Target, the Fe(II) trafficking protein YggX from Myxococcota: MNQARVVQCIKLGEELPGIPFQPLPTEFGKLLFEKVSMQAWQMWLRESPRLINTYRVDLQTAEGRAFLENQMKIFFGFEQGDMADTAWRPPEEG

Starting nanobody, numbered sequentially along the chain: QVQLVESGGGLVQPGRSLRLSCAASGYPISYAFVAWYRQAPGKQRELVASIDYLGAIKYADSVKGRFTISRDNGKNTVYLQMNSLKPEDTAVYYCNVGTATYWGQGTQVTVSS

Predicted starting complex, target first:
């Protein structure tokens, strides 16, 4: 049994067990593998269905995949930006 | 520990079909890049088909239209449906998960009269 590999998790800010598989074949997939913990990855896996359902993302299209990848980059902090809204939030009280 | 087991290979006549399976244990492959590679004797290992965690699929030109990769997350298994097999498809077929991270032991496919 191999010991779990640890990474300095960009999302959670601490050394944590990493993702056991590279999720994408791209340089971004390698970055996820090296910089994102399994715990942070699971947070994304819980969030991404909300985005897919809210925006009716078609993962069979390049546009749908690009949207989701962009949201992933923002979620983990690889890029600056705001996540797309997935639920109504009340306005700030004022 | 992740383990991969390929199966479904065999000896078949040209024009026939086979379905390869790559069963994974230890981690859900729905979160991974998965690819089938093949290696014929005396040749380098080559990519045949791949699917990433979002479902994006690629095929080698030599197999487009004949092979189909698919994934069953409930069984933690990736399949390669190989139709219209040719002698040139003869090779050991390997499942790879996470690019170069995990490899199966291979399953032999032989296409011959």
């Amino acid at each position: 049994m191999n010991q779990a590999r640890v990474v300095q998790c960009i999302k959670l800010g601490e050394e944590l067990p990493g993702i056991p598989f590279q999720p994408l074949p791209t340089e971004f997939g390698k970055l996820l593998f090296e910089k994102v913990s399994m715990q942070a990855w699971q947070m994304w896996l819980r969030e991404s269905p909300r985005l897919i359902n809210t925006y009716r993302v078609d993962l069979q299209t390049a546009e749908g995949r690009a949207f989701l990848e962009n949201q992933m980059k923002i979620f983990f902090g690889f890029e600056q930006g705001d996540m797309a809204d997935t639920a109504w939030r009340p306005p700030e009280e004022g | 520990q992740v383990q991969l087991v390929e199966s479904g290979g065999g000896l078949v006549q040209p024009g026939r079909s086979l379905r390869l399976s790559c069963a994974a244990s230890g981690y859900p492959i729905s979160y991974a890049f998965v690819a089938w590679y093949r290696q014929a004797p005396g040749k380098q290992r080559e990519l045949v088909a791949s699917i990433d965690y979002l479902g994006a699929i690629k095929y080698a030109d030599s197999v487009k239209g004949r092979f189909t990769i698919s994934r069953d997350n409930g069984k933690n298994t990736v399949y390669l449906q190989m139709n219209s097999l040719k002698p040139e498809d003869t090779a050991v077929y390997y499942c790879n998960v996470g690019t170069a991270t995990y490899w199966g032991q291979g399953t032999q496919v032989t296409v011959s009269s």

All structures and effects on binding here are computed predictions, presumably reasonable but not measured.

Q: True or false: p.Tyr31Gly, in CDR1 of a starting binder with no reliable pose, would cost it some binding.

A: False; it is predicted to gain binding, and becomes the best design so far. Gly31 only grazes target Pro23 and Trp41, so its contacts do not explain the gain.

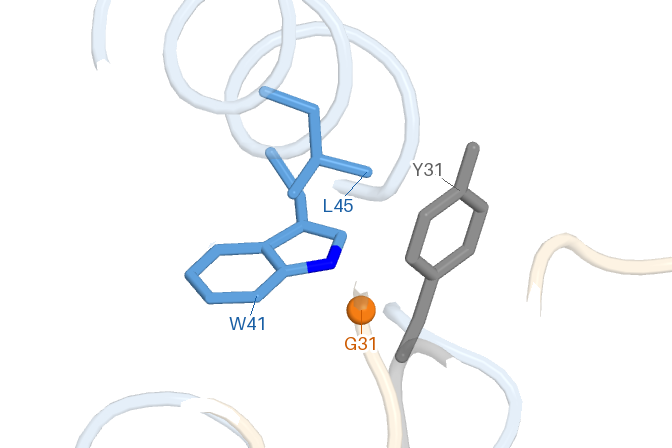
Binder p.Tyr31Gly beside target Trp41 and Leu45, with the old side chain gray, the new one orange and target residues blue. Dashes in these pictures mark polar contacts in a single prediction; the text goes by what most predictions agree on, which may be fewer bonds.

Q: Binder Asp52, in CDR2, rests against target Leu24 and Pro25. Is p.Asp52Leu an improvement or a regression?

A: A large predicted regression. The variant cannot be placed reliably. Despite its nonpolar neighbors, this position may need aspartate's short reach or its charge.

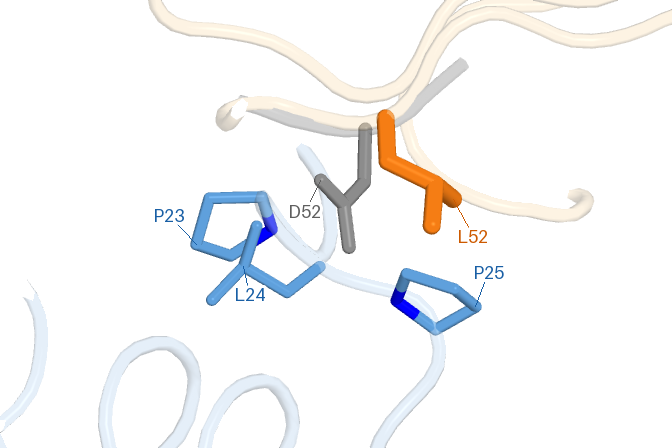
Binder p.Asp52Leu beside target Pro23, Leu24 and Pro25.

Q: Binder Phe33, in CDR1, touches target Pro23 and Pro25, with a backbone-to-backbone hydrogen bond to Pro23. Does p.Phe33Tyr damage the interface?

A: No, predicted binding holds, though the replacement is not adopted. Tyr33 keeps the bond and the Pro25 contact but stops packing against Pro23. The added hydroxyl seems tolerated.

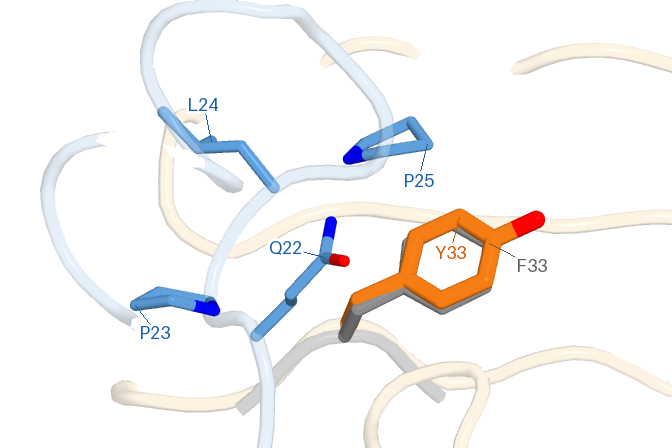
Binder p.Phe33Tyr beside target Gln22 through Pro25.

Q: True or false: p.Phe33Arg, replacing that same ring beside the target prolines, would weaken binding.

A: True, predicted binding falls sharply. No dependable pose emerges, perhaps because a flexible, charged chain cannot cover proline as an aromatic ring does.

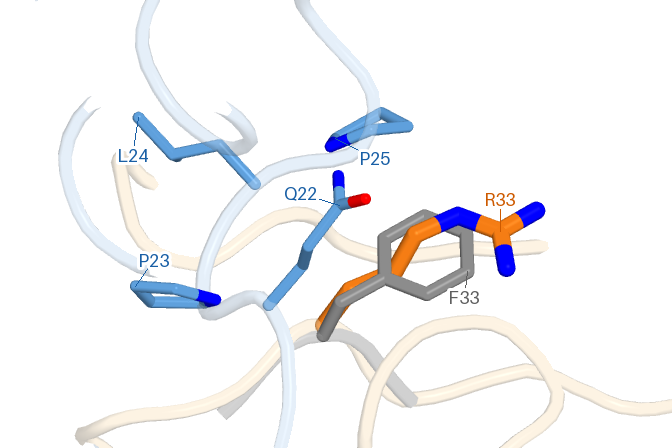
Binder p.Phe33Arg, laid onto the earlier pose, beside target Gln22 through Pro25.

Q: Binder Asp52 meets target Leu24 and Pro25, while Thr101 in CDR3 brushes target Pro20. Is p.Asp52Met with p.Thr101Ser a step forward or back?

A: A predicted step back, without a trustworthy pose. Losing aspartate may again matter, but this trial cannot separate the replacements.

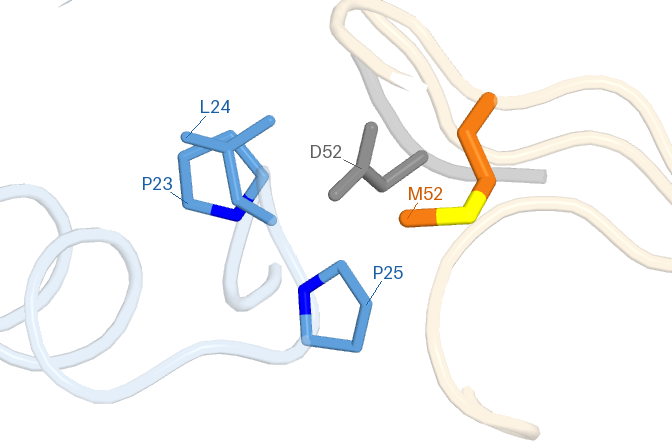
Binder p.Asp52Met beside target Pro23, Leu24 and Pro25.

Q: Does p.Asp52Gln, at that same contact with target Leu24 and Pro25, harm the interface?

A: Yes, modelled binding suffers greatly, and the pose is uncertain. Polarity alone seems insufficient, since glutamine is polar but longer and uncharged. Asp52 stays.

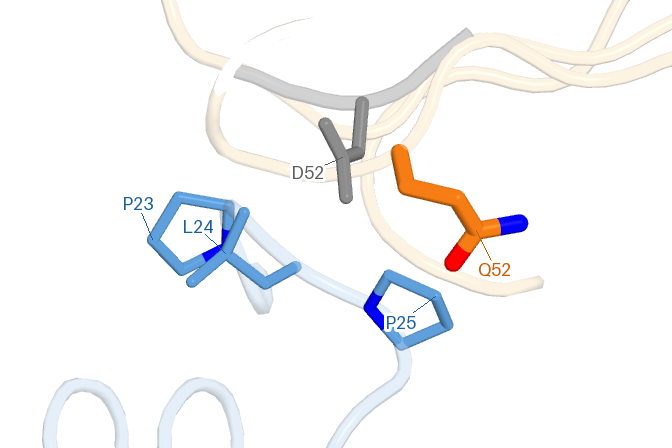
Binder p.Asp52Gln, laid onto the earlier pose, beside target Pro23, Leu24 and Pro25.

Q: Binder Tyr53, in CDR2, nestles among target Pro23, Trp41, Trp44, Leu45 and Met72, hydrogen bonding to Trp44, Ser48 and the Pro23 backbone. True or false: p.Tyr53Phe, together with p.Phe33Tyr at target Pro23 and Pro25, would cost binding.

A: True, a loss is predicted, with no clear pose. Because Tyr33 alone is tolerated, the missing Tyr53 hydroxyl is the likelier cause.

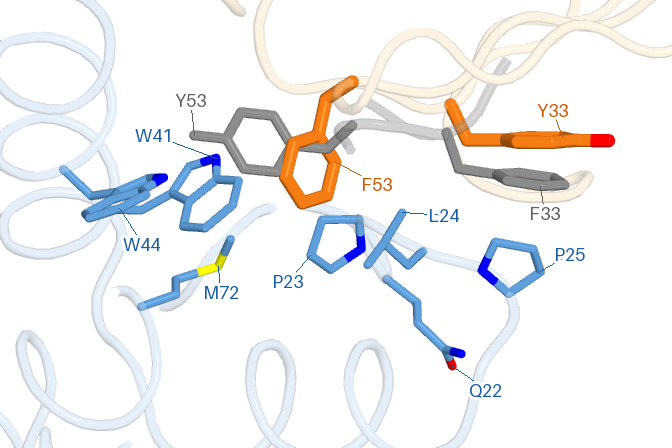
Binder p.Tyr53Phe and p.Phe33Tyr beside target Pro23, Pro25, Trp41, Trp44 and Met72.

Q: Binder Tyr53 sits by target Trp41 and Trp44, and its neighbor Leu54 touches target Leu24, Arg65, Leu68 and Glu69. Is p.Tyr53Trp with p.Leu54Phe an improvement or a regression?

A: A large computed regression, leaving no reliable pose. Both side chains grow, so crowding is plausible, but neither can be blamed from this trial alone.

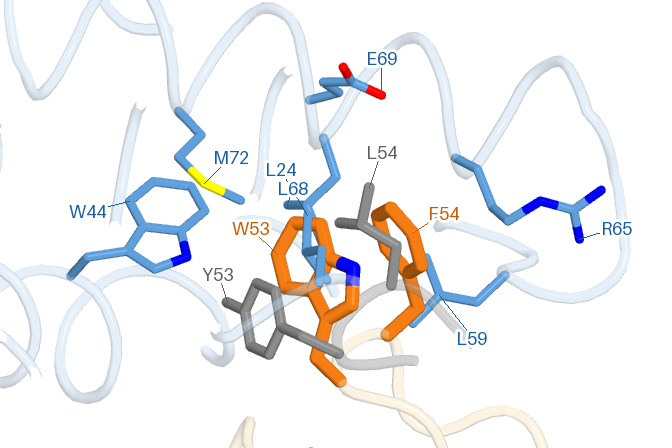
Binder p.Tyr53Trp and p.Leu54Phe beside target Leu24, Trp44, Arg65, Leu68 and Met72.

Q: Does p.Tyr53Leu, removing the binder side chain that bonds to target Trp44 and Ser48, damage the interface?

A: Yes, binding is expected to suffer, and placement becomes uncertain. Leucine is hydrophobic but lacks the ring and hydroxyl this site appears to prefer. Tyr53 stays.

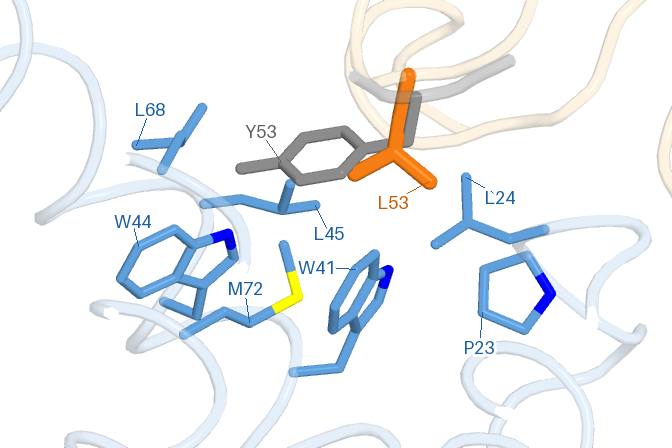
Binder p.Tyr53Leu beside target Pro23, Trp41, Trp44, Leu45 and Met72.

Q: Binder Phe33 lies against target Pro23 and Pro25, and Thr99 in CDR3 against target Gln22 and Pro25. True or false: p.Phe33Tyr with p.Thr99Val would reduce binding.

A: False; predicted binding improves, and both are carried forward. Tyr33 makes backbone hydrogen bonds with target Gln22 and Pro23 and touches Leu24 and Pro25. Val99 keeps threonine's partners, while binder Tyr53 stops packing against target Trp44. Since Tyr33 alone makes little difference, the more hydrophobic valine probably contributes, by itself or together with Tyr33.

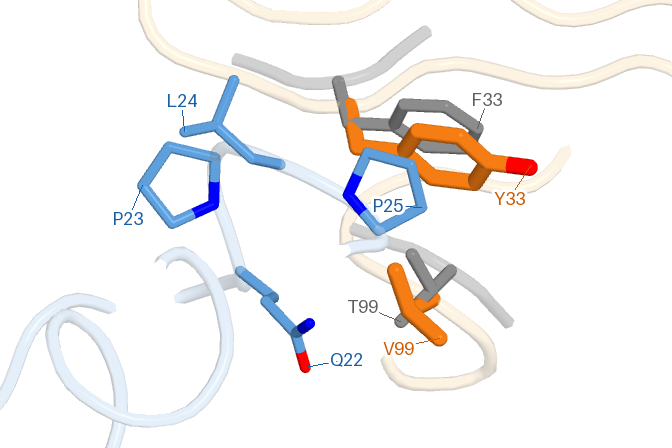
Binder p.Phe33Tyr and p.Thr99Val beside target Gln22 through Pro25.

Q: Binder Leu54 now contacts target Leu24, Arg65, Leu68 and Met72. Does p.Leu54Phe improve on the best design so far or fall behind it?

A: It is a large predicted improvement, and is kept. Phe54 holds those contacts and adds target Glu69, probably filling the space along the helix more fully. This points toward Trp53 as the earlier problem, although the surrounding design has since changed.

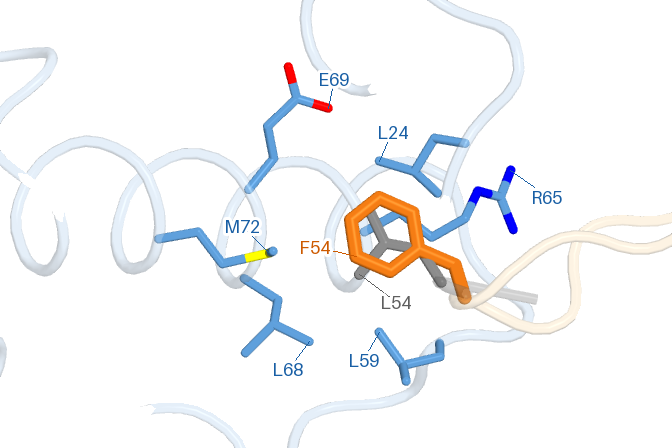
Binder p.Leu54Phe beside target Leu24, Arg65, Leu68, Glu69 and Met72.

Q: Binder Gly31 only skims target Phe21, Pro23 and Trp41. Does p.Gly31Trp harm the interface?

A: No, modelled binding benefits, making this the best design so far. Trp31 spreads over target Pro20, Met38, Trp41 and Leu45. Burying that nonpolar surface seems to outweigh losing binder Tyr27's hydrogen bond to target Trp41 and binder Thr101's contact with target Phe21.

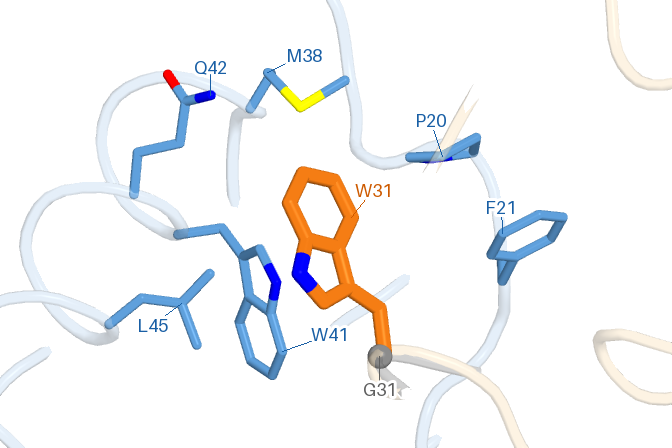
Binder p.Gly31Trp beside target Pro20, Met38, Trp41 and Leu45.

Q: Binder Tyr27, in CDR1, leans on target Pro20, Phe21 and Met38. True or false: p.Tyr27Ile would cost binding.

A: True, predicted binding drops. Ile27 retains only target Phe21, which binder Val2 no longer contacts, although binder Tyr33 gains packing against target Pro23. The shorter, branched chain probably cannot span the patch.

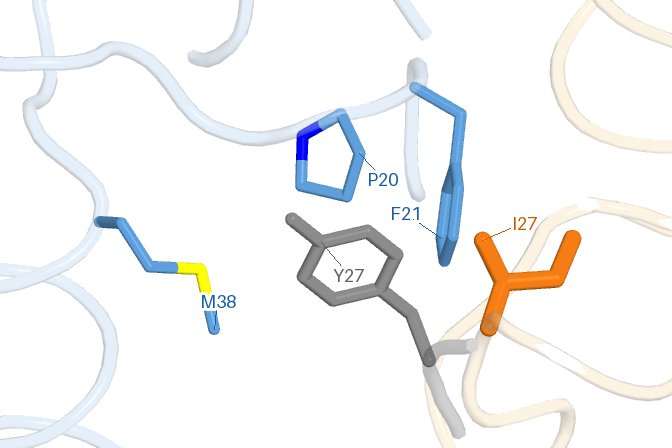
Binder p.Tyr27Ile beside target Pro20, Phe21 and Met38.

Q: Is p.Tyr27Phe, at the same patch of target Pro20, Phe21 and Met38, an improvement or a regression?

A: A predicted regression, so Tyr27 stays. Phe27 also retains only target Phe21. Binder Val2 and Tyr102 lose that residue, and binder Trp31 loses target Pro20. A ring alone seems insufficient, and the hydroxyl may help seat the loop.

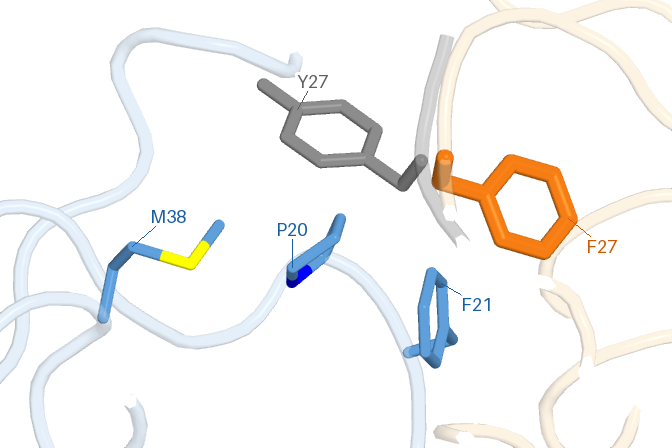
Binder p.Tyr27Phe beside target Pro20, Phe21 and Met38.

Q: Binder Gly98, in CDR3, lightly touches target Phe21 and Gln22. Does p.Gly98Gln damage the interface?

A: Yes, computed binding suffers badly. Gln98 presses against target Gln22 and Phe33, but binder Trp31, Val99 and Tyr102 lose target Pro20, Gln22 and Phe21, respectively. Glycine's small size or flexibility may let these residues settle closer.

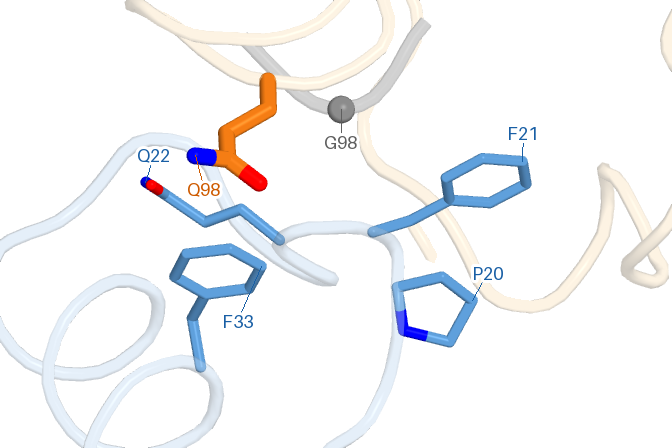
Binder p.Gly98Gln beside target Pro20, Phe21, Gln22 and Phe33.

Q: Binder Phe54 contacts target Leu24, Arg65, Leu68, Glu69 and Met72, while binder Thr101 grazes target Pro20 and Phe33. True or false: p.Phe54Tyr with p.Thr101Ser would weaken binding.

A: True, the predicted loss is large, and the pose shifts. Tyr54 meets target Leu59 and Arg65, with a backbone hydrogen bond to Gln60, and Ser101 meets target Phe21. Binder Tyr27 regains its bond to target Trp41, but binder Trp31 loses target Pro20 and Met38. A hydroxyl may be unwelcome in Phe54's largely nonpolar site, though neither replacement is tested alone.

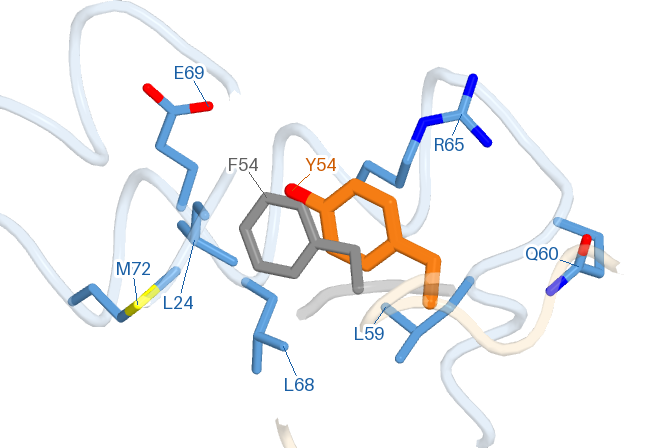
Binder p.Phe54Tyr beside target Leu24, Leu59, Gln60, Arg65 and Leu68.

Q: Binder Trp31 covers target Pro20, Met38, Trp41 and Leu45, and binder Phe54 reaches from target Leu24 to Met72. Is p.Trp31Tyr with p.Phe54Leu a step forward or back?

A: A large predicted step back. Tyr31 keeps only target Leu45, and Leu54 loses target Met72. Both restore smaller starting residues and probably bury less surface, though their separate shares are unknown.

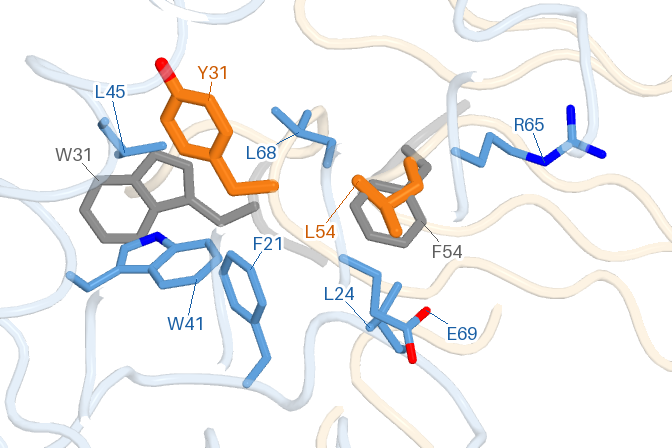
Binder p.Phe54Leu and p.Trp31Tyr beside target Leu24, Trp41, Leu45, Arg65 and Leu68.

Q: Binder Ala32, in CDR1, sits against target Phe21. Does p.Ala32His harm the interface?

A: Yes, binding is expected to suffer greatly. His32 still meets target Phe21, and binder Trp31, Val99 and Thr101 gain target Gln42, Pro25 and Phe21, respectively. However, binder Tyr27 loses target Phe21 and Trp31 loses target Pro20, suggesting that the extra bulk displaces these rings.

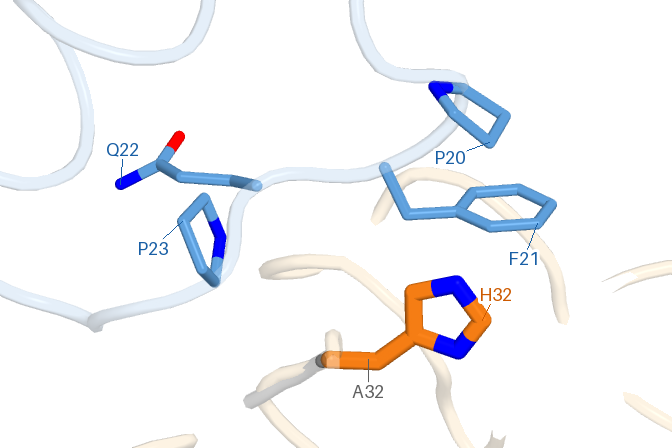
Binder p.Ala32His beside target Pro20 through Pro23.

The best design overall carries p.Tyr31Trp, p.Phe33Tyr, p.Leu54Phe and p.Thr99Val. It has a confidently modelled interface and is predicted to bind far better than the starting nanobody.

Its sequence: QVQLVESGGGLVQPGRSLRLSCAASGYPISWAYVAWYRQAPGKQRELVASIDYFGAIKYADSVKGRFTISRDNGKNTVYLQMNSLKPEDTAVYYCNVGVATYWGQGTQVTVSS

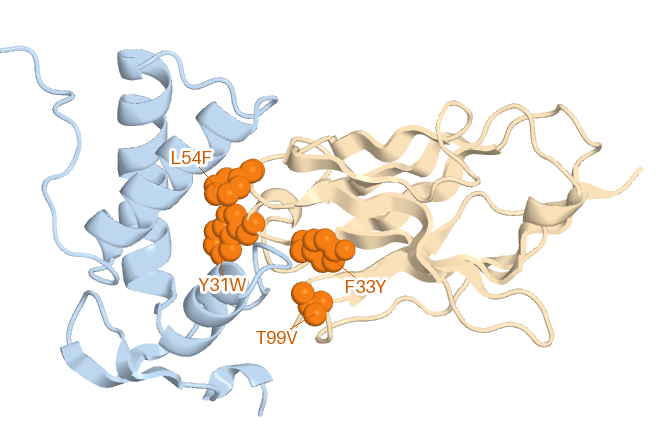
The final complex, with the target pale blue, the binder pale orange and side chains that differ from the start as orange spheres.

The predictions favor a binder that follows the target loop from Pro20 to Pro25 and sets aromatic rings against the neighboring helices. On the binder, that means a broad tryptophan at 31 for target Met38, Trp41 and Leu45, a tyrosine at 53 that hydrogen bonds to target Trp44, and a phenylalanine at 54 for target Leu24, Leu68 and Met72. Along the target loop, they favor binder Tyr27 with its hydroxyl, a short, acidic Asp52, and Tyr33, with its backbone hydrogen bonds, paired with Val99.

They disfavor added bulk at binder Ala32 and Gly98, arginine at 33, and larger, neutral residues at 52. New contacts seem worth little when they come at the expense of those made by the binder's aromatic rings.